A nanobody against an archaeal DUF6879 protein

The target, an archaeal DUF6879 domain-containing protein or possibly one domain of it, has the sequence: MLRYFKNFKKYAFRLELLQEYKVDGEKKDFEDFLKTGKIKKEYNDEEYLIIKNAKDRNASMSRVHVFELPLTDYLKFEFKMYKFNELAGEKIFLLDKLDFEKINSNINFDFWLFDDKIVLKMNYDKEGRFLGFEEIRTDLRKFIELKDKLLSISKALKSIS

The starting binder is this nanobody: QVQLQESGGGSVQAGGSLKLSCAASGRTFSTLVVGWFRQAPGQDREFVATINPGGSTFYADSVKGRFTISRDNAKNTGYLQMNSLKPEDTAVYYCAALRLSKYLPLLLEDYWGQGTQVTVSS

Co-folded model of the target and the binder:
């Protein structure tokens, strides 16, 4: 049950810092991308509906992905996959790691922020595989301020052709 | 699409041990991160431990060295061995099953059990 993503009322915001994530469900699609340059996506996915339903209730979803140059093959794949997120209604932003470092934030981990009320600190193992999350419900101002700053300085994916 | 059932809770004196189990049904257990969270009365829910399909673990500082998370994929079951229990470990313990989405990268899927009570008396 994806209750965090079904229950937020105003917004969900994601910060992504890794240059590769190892997601078991993406493995075949990523390998196909490496061979062909093509992206396959099936519609009517439950996750697609989560983003669409948020938009339908006038809630927003956005993310900032911090990237290094030169882009990894994974990020080349992932940035193309983000077009499907945008079609569902998510706002995608990109930020060069050098500009992220200039912020000099003490927050240097992946997270989801929901409604100014809860942060999920997203944990990953050394290989970039998901390792669960921790809930943070206090001292959220620093996360909210970071979100606002990141959105103000990051480039929307739509604006990059 | 994943149903979780916790068991193994109960009452124990400080210094004692309990082992919690989380039986999963529905989706293939072997692809899920298994986690334990806990909530004491009047407190926010607190992270305890996770284990991913590759066997990597992560623990809250408050339980590190006393609790051990494990999994048995053949039985679709996760475990939390709790040793050297303290009164402050008293809480309802919730099992969670977690994974990143396949089709929209990096969305979180989360499934939760109904919880099992652990009470540690002094």
């Amino acid at each position: 049950m994806l209750r965090y993503f079904k229950n937020f009322k105003k917004y969900a915001f994601r910060l992504e810092l890794l240059q590769e994530y190892k997601v078991d469900g993406e493995k075949k699609d990523f390998e196909d991308f490496l061979k062909t340059g093509k992206i396959k996506k099936e519609y009517n996915d439950e996750e697609y509906l989560i983003i669409k339903n948020a938009k339908d209730r006038n809630a927003s979803m956005s993310r900032v992905h911090v990237f290094e140059l030169p882009l990894t093959d994974y990020l080349k794949f992932e940035f193309k996959m983000y077009k499907f997120n945008e079609l569902a209604g998510e706002k995608i932003f990109l930020l060069d790691k050098l500009d992220f470092e200039k912020i000099n934030s003490n927050i240097n981990f992946d997270f989801w922020l929901f409604d100014d009320k809860i942060v999920l600190k997203m944990n990953y193992d050394k290989e970039g595989r998901f390792l669960g999350f921790e809930e943070i419900r206090t001292d959220l101002r620093k996360f909210i301020e970071l979100k606002d700053k990141l959105l103000s300085i990051s480039k929307a994916l739509k604006s990059i052709s | 699409q994943v149903q979780l059932q916790e068991s193994g809770g109960g009452s124990v004196q400080a210094g004692g041990s309990l082992k919690l189990s989380c039986a999963a049904s529905g989706r293939t257990f072997s692809t899920l991160v298994v986690g334990w969270f806990r909530q004491a009365p009047g407190q926010d829910r607190e992270f305890v431990a996770t284990i991913n399909p590759g066997g990597s673990t992560f623990y809250a500082d408050s339980v590190k060295g006393r609790f051990t998370i494990s999994r048995d994929n053949a039985k679709n079951t996760g475990y939390l061995q709790m040793n050297s229990l303290k009164p402050e470990d008293t809480a309802v313990y919730y099992c969670a099953a977690l994974r990143l989405s396949k089709y929209l990268p990096l969305l979180l899927e989360d499934y939760w059990g109904q919880g099992t009570q652990v009470t540690v008396s002094s």

The site spans two kinds of target surface. On one side are strands and loops bearing D125, F130, L131, F133 and E134, met by the binder's CDR1, CDR2, framework and part of CDR3. On the other are helices bearing F5, E47 and Y82, met mainly by CDR3. Residues are numbered sequentially along each chain, without an antibody numbering scheme.

Every structure and binding outcome here is a model's prediction, and none is measured in an assay. Each round makes one edit to the parent, the best design so far.

In round 1, L108→S in the binder's CDR3 is expected to lower affinity sharply. The leucine only grazes target L2, yet with serine the model finds no convincing way to dock the binder. So light a contact does not explain the loss, though a hydrophobic side chain here may help hold the loop in shape. The parent stays.

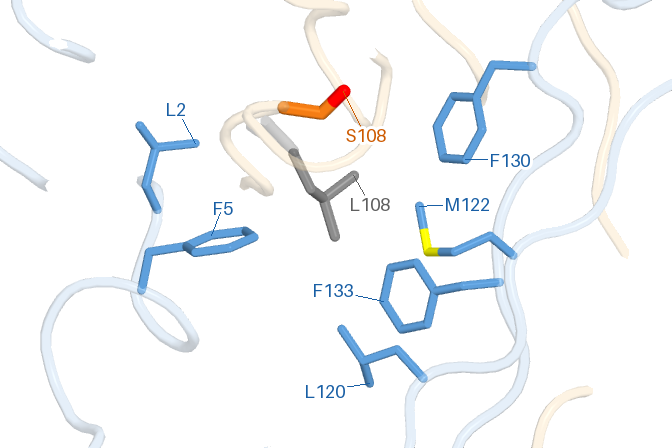
L108→S is laid onto the parent's pose near target L2, F5, F130 and F133, with the old side chain gray, the new one orange and target residues blue, as in all close-ups. Each close-up shows one of several predicted models, with close polar atoms joined by dashes; the text follows the consensus of the predictions, so the two can differ.

Given L100→I in CDR3, the round 2 variant is expected to surpass the parent in binding. Both side chains rest against target F130. Elsewhere, binder R45 no longer lies near the like charge of target R137, and binder Y103 leaves target D45. Isoleucine branches closer to the backbone and may steady the loop while keeping a greasy face toward the aromatic ring, but the contacts do not settle the cause. This variant becomes the parent.

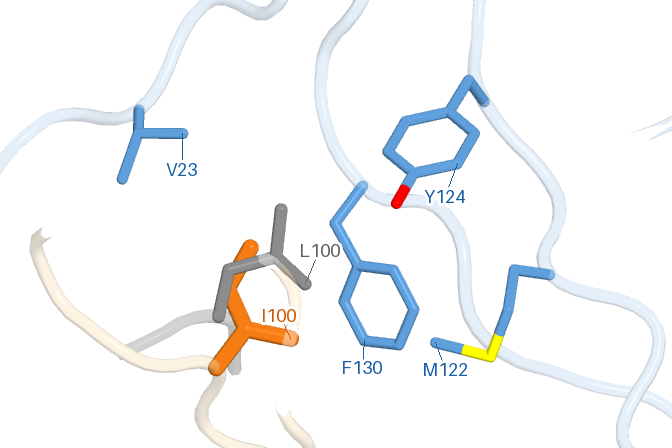
L100→I is shown with target V23, M122, Y124 and F130.

In round 3, F58→P in CDR2 is predicted to be a strongly affinity-reducing change. The phenylalanine lies across target N123, L131 and E134, whereas the proline variant has no reliable docked pose. Proline removes a broad packing surface and a backbone NH, so it could harm both the contact and the binder's own strand. The edit is dropped.

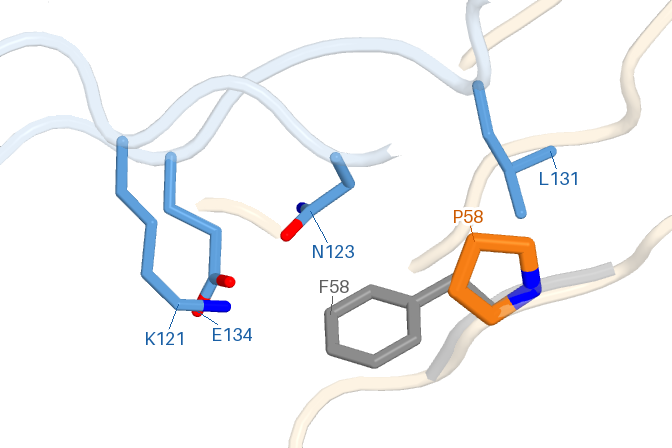
F58→P is laid onto the parent's pose beside target N123, L131 and E134.

For N52→S in CDR2, round 4, the predicted outcome is a large loss of affinity. The asparagine hydrogen-bonds to target D125 and the backbone of target F130, and packs against target L131. Serine merely brushes F130, and binder V33, S56 and L98 also lose packing on this stretch of the target. The shorter side chain probably cannot span the gap that the amide bridges. The parent keeps N52.

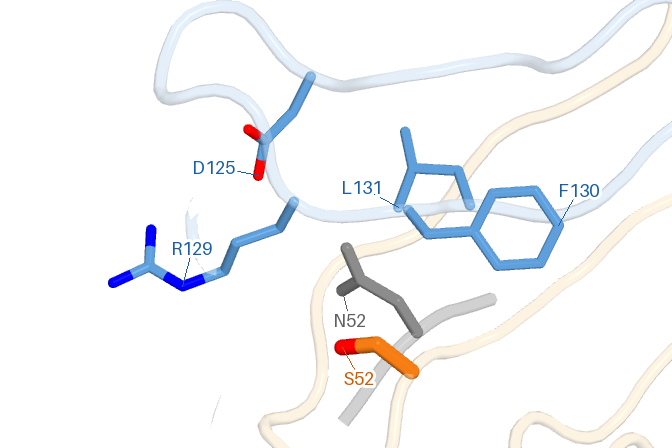
N52→S is shown with target D125, F130 and L131.

In round 5, the model's verdict on L104→P in CDR3 is improved binding. Leucine touches target Y82 and N85. Proline nestles against target E78, M81 and Y82, and its backbone hydrogen-bonds to target N85. Other packing appears too: binder V33 on target L131, binder L106 on target Y21, and binder L107 on target E47. Proline's ring restricts the backbone, which plausibly fixes the loop in a shape that suits this helix. The new parent carries both I100 and P104.

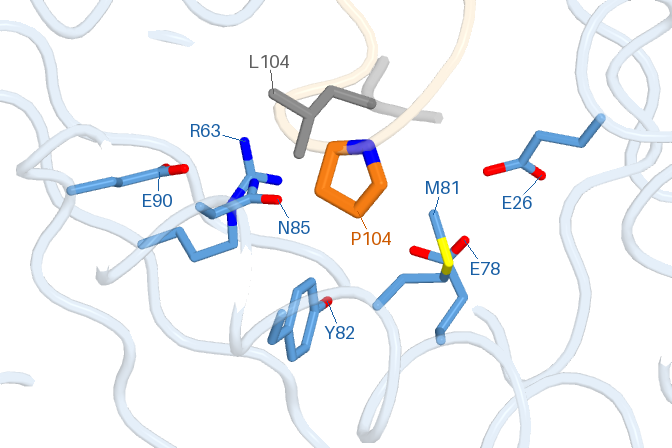
L104→P is shown with target E78, M81, Y82 and N85.

In round 6, R99→S in CDR3 is expected to leave affinity about intact. Arginine and serine alike only skim target F130, although binder Y103 loses its contact with target K41. The long, charged side chain seems to add little in this pose. With no clear gain, the parent stays.

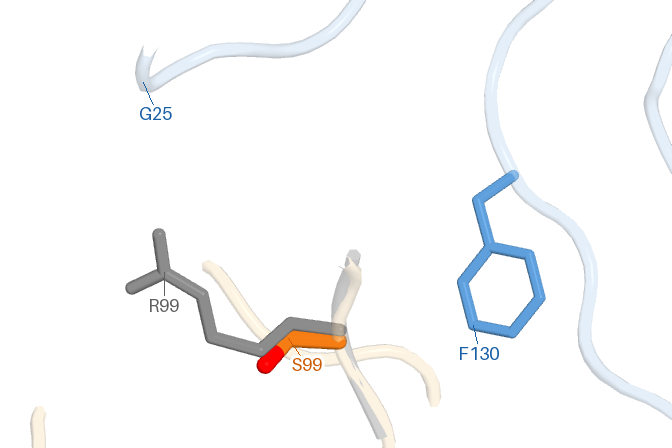
R99→S is shown with target G25 and F130.

Given P104→T in CDR3, the round 7 variant is expected to fall short of the parent in binding. Threonine still touches target E78 and Y82 but loses target M81, and its backbone bonds to target E26 instead of N85. Binder P105 loses a backbone hydrogen bond to target R63, and binder L107 leaves target L2 and W112. These losses along the loop suggest that proline helps position its neighbours. P104 is retained.

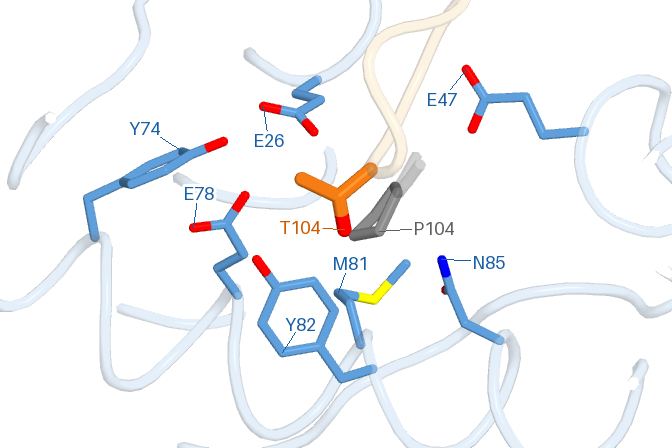
P104→T is shown with target E26, E78, M81, Y82 and N85.

In round 8, N52→L in CDR2 is computed to be a strongly affinity-reducing change. Leucine is close to asparagine in size, but its side chain cannot hydrogen-bond to target D125 or the F130 backbone, and no dependable pose emerges. Taken with the serine result, this suggests that the position needs both reach and polarity. The parent is unchanged.

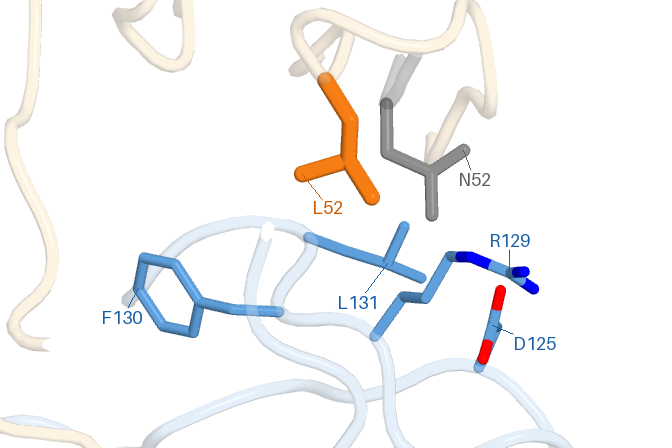
N52→L is shown with target D125, R129, F130 and L131.

For R99→G in CDR3, round 9, the predicted outcome is essentially no change in affinity. Glycine, like arginine, hardly meets target F130. Nearby contacts are traded: binder K102 gains a hydrogen bond to the backbone of target G25, binder Y103 moves its packing from target D29 to E47 and Y48, and binder S101 and P104 lose some packing. Again the side chain at 99 looks dispensable, and the parent stays.

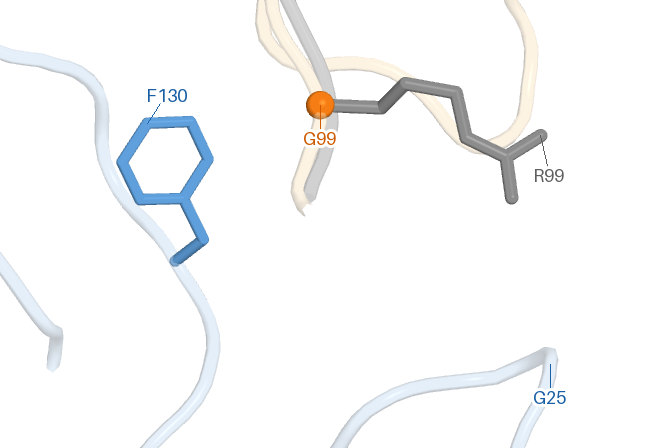
R99→G is shown with target G25 and F130.

In round 10, the model reports largely unaltered binding for L106→F in CDR3. Leucine leans on target Y21, while the larger ring reaches target V23, E26 and E78, and binder P104 loses its own contact with E78. The exchange seems to balance out, so touching more residues need not mean a better design. The edit is not kept.

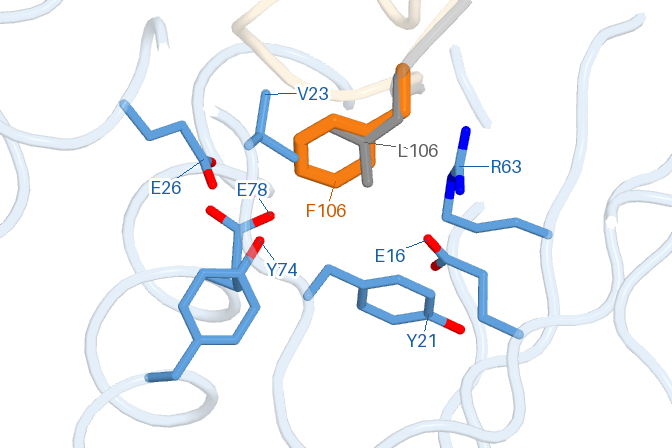
L106→F is shown with target Y21, V23, E26 and E78.

In round 11, V33→L in CDR1 is expected to lower affinity greatly. Both residues sit against target F130 and L131, but with leucine, binder N52 loses its hydrogen bond to the F130 backbone and binder S56 comes off L131. The extra length probably crowds a snug spot and pushes CDR2 away. A new salt bridge from binder R99 to target E46 does not make up for it, and V33 stays.

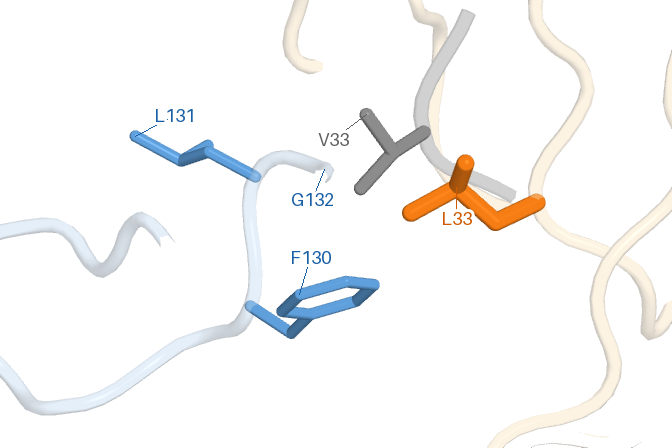
V33→L is shown with target F130, L131 and G132.

Given S56→W in CDR2, the round 12 variant is expected to bind far less well than the parent. Serine both hydrogen-bonds to target D125 and packs against D125 and L131, while tryptophan keeps only the packing. The binder shifts, taking its L98 off target F130 and breaking the hydrogen bond from its Y103 to target D29. A small hydroxyl appears to suit this acidic spot better than a bulky ring. The edit is dropped.

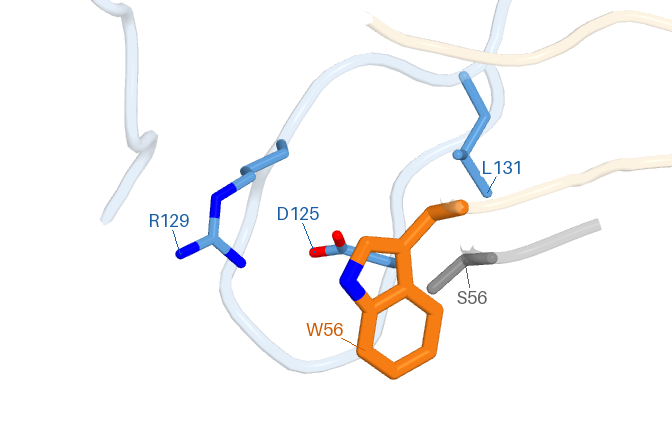
S56→W is shown with target D125, R129 and L131.

In round 13, I51→F in CDR2 is predicted to be a strongly affinity-reducing change. Isoleucine scarcely reaches target L131, and phenylalanine makes no consistent target contact, so direct contacts do not explain the result. This position usually points into a nanobody's core, where a larger ring could disturb the fold. In CDR3, binder P105 loses hold of target I51 and R63, and binder L107 leaves target E47. The parent stands.

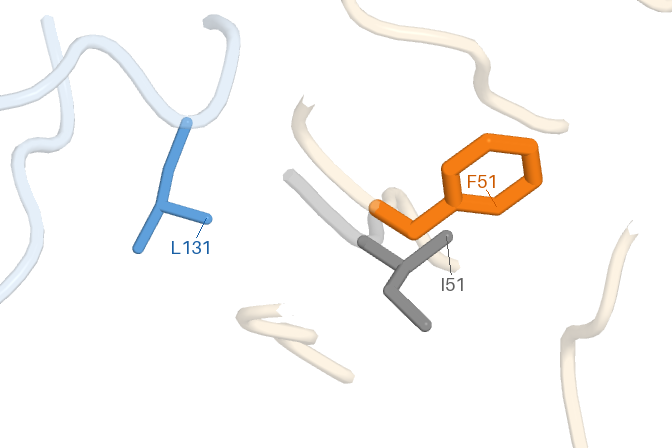
I51→F in the binder is shown with target L131.

For L107→I in CDR3, round 14, the predicted outcome is a large loss of affinity. Leucine sits in a mostly hydrophobic pocket formed by target L2, F5, E47, I50 and W112. Isoleucine keeps only F5 of these and meets target F130 and F133 instead, as the whole binder shifts. The two side chains are isomers, so the pocket seems to select for shape. The swap that helps at position 100 does not transfer here, and L107 stays.

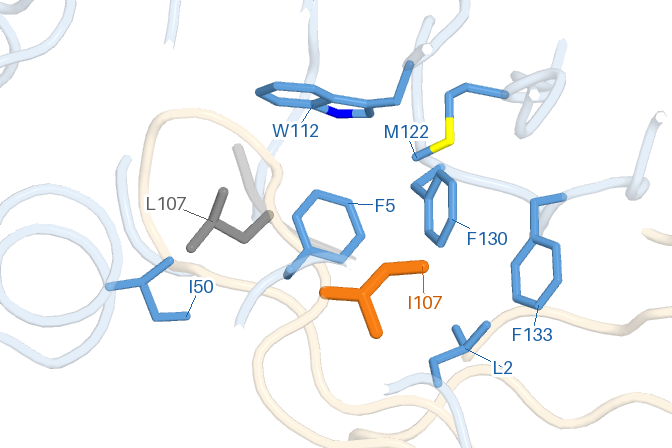
L107→I is shown with target L2, F5, I50, W112, F130 and F133.

In round 15, the model gives D110→A in CDR3 about the same binding as the parent. Aspartate forms a salt bridge with target R3, packs against R3 and Y4, and shares a backbone hydrogen bond with target M1. Alanine just grazes target L2, but binder L108 gains packing and a backbone hydrogen bond there. The target's N-terminus may be adaptable enough to compensate, and an exposed salt bridge is often worth little. The parent is unchanged.

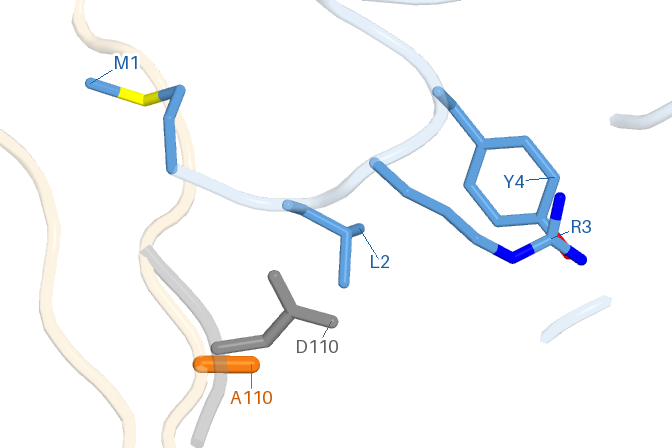
D110→A is shown with target M1, L2, R3 and Y4.

In round 16, T31→N in CDR1 is expected to lower affinity steeply. Either residue makes only glancing contact with target D24, which does not account for the outcome. The effect may be relayed through CDR3, where binder P104 leaves target E78 and binder P105 loses target I51 and R63. T31 is retained.

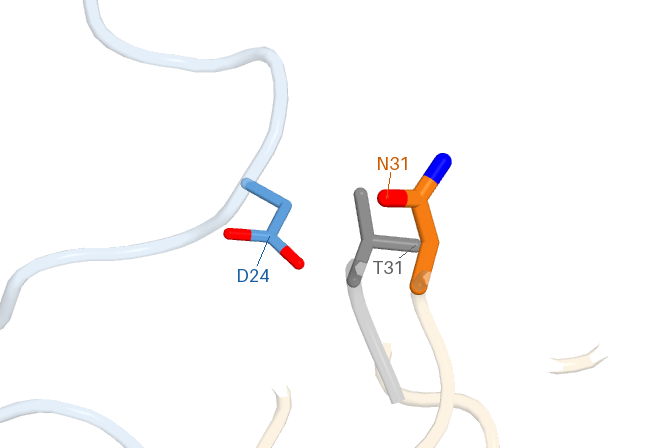
T31→N is shown with target D24.

Given P104→S in CDR3, the round 17 variant is expected to trail the parent in binding. Serine hydrogen-bonds to target E78 and still touches Y82, but gives up target M81 and N85. Binder L107 also leaves target L2, and binder D110 loses its salt bridge to target R3. As with threonine, a small polar residue seems a poor substitute for proline's rigid, nonpolar ring. The parent stays.

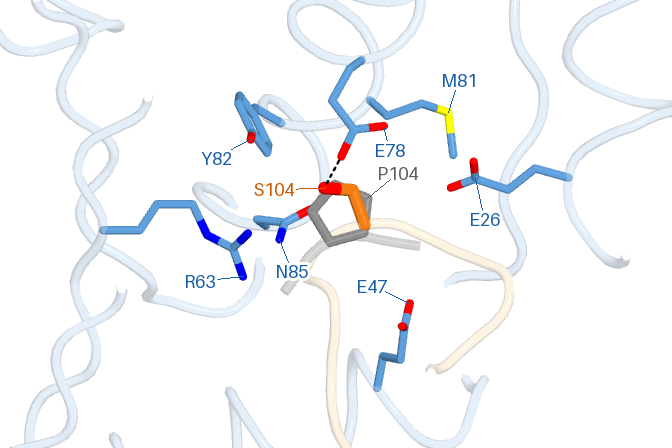
P104→S is shown with target E78, M81, Y82 and N85.

In round 18, L98→Y in CDR3 is predicted to be a strongly affinity-reducing change. Leucine contacts both target F130 and F133, whereas tyrosine meets only F133. The binder shifts, its F37 comes off F133, and its N52 loses the bond to the F130 backbone. Tyrosine is probably too large for this space, and the edit is dropped.

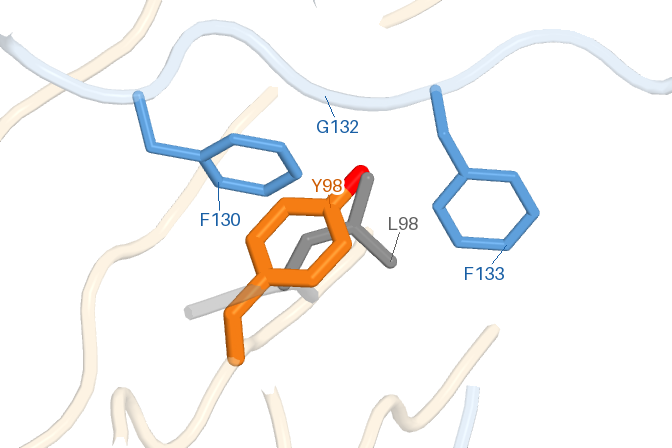
L98→Y is shown with target F130, G132 and F133.

The best design overall is the round 5 variant, which carries L100→I and L104→P and is predicted to bind far better than the start, with a confidently modelled interface: QVQLQESGGGSVQAGGSLKLSCAASGRTFSTLVVGWFRQAPGQDREFVATINPGGSTFYADSVKGRFTISRDNAKNTGYLQMNSLKPEDTAVYYCAALRISKYPPLLLEDYWGQGTQVTVSS

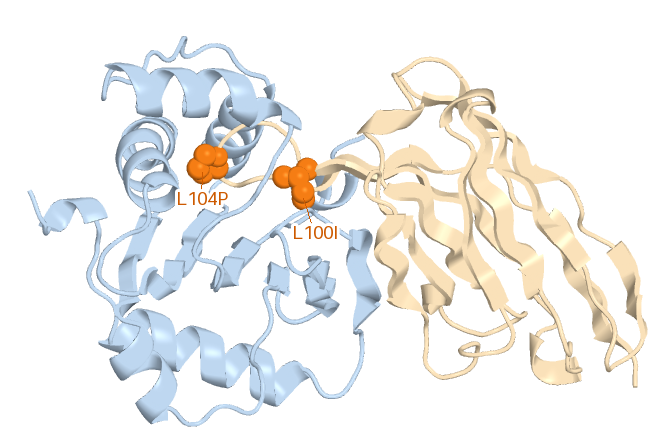
The final complex has the target in pale blue, the binder in pale orange and the side chains that differ from the start as orange spheres.

What does this target want from a binder? The predictions favor closely fitted hydrophobic side chains around target F130, L131 and F133: valine at binder position 33, phenylalanine at 58, leucine at 98 and isoleucine at 100. They also favor leucine at 108, which in the final design packs against target Y4, F5, F130 and F133. Beside this patch, target D125 and the F130 backbone call for hydrogen-bond partners, with asparagine at binder position 52 and serine at 56.

On the helical side, the predictions favor proline at binder position 104, against target E78, M81 and Y82, and leucine at 107, in the pocket lined by target F5, I50 and W112. Binder positions 99, 106 and 110 tolerate the replacements tried, without a predicted gain.

The computed results argue against extra bulk at binder positions 33, 51, 56 and 98, against losing the amide at 52, and against small polar residues at 104 and 108. They also favor keeping binder T31 and I51, a reminder that a residue can matter while making almost no contact with the target.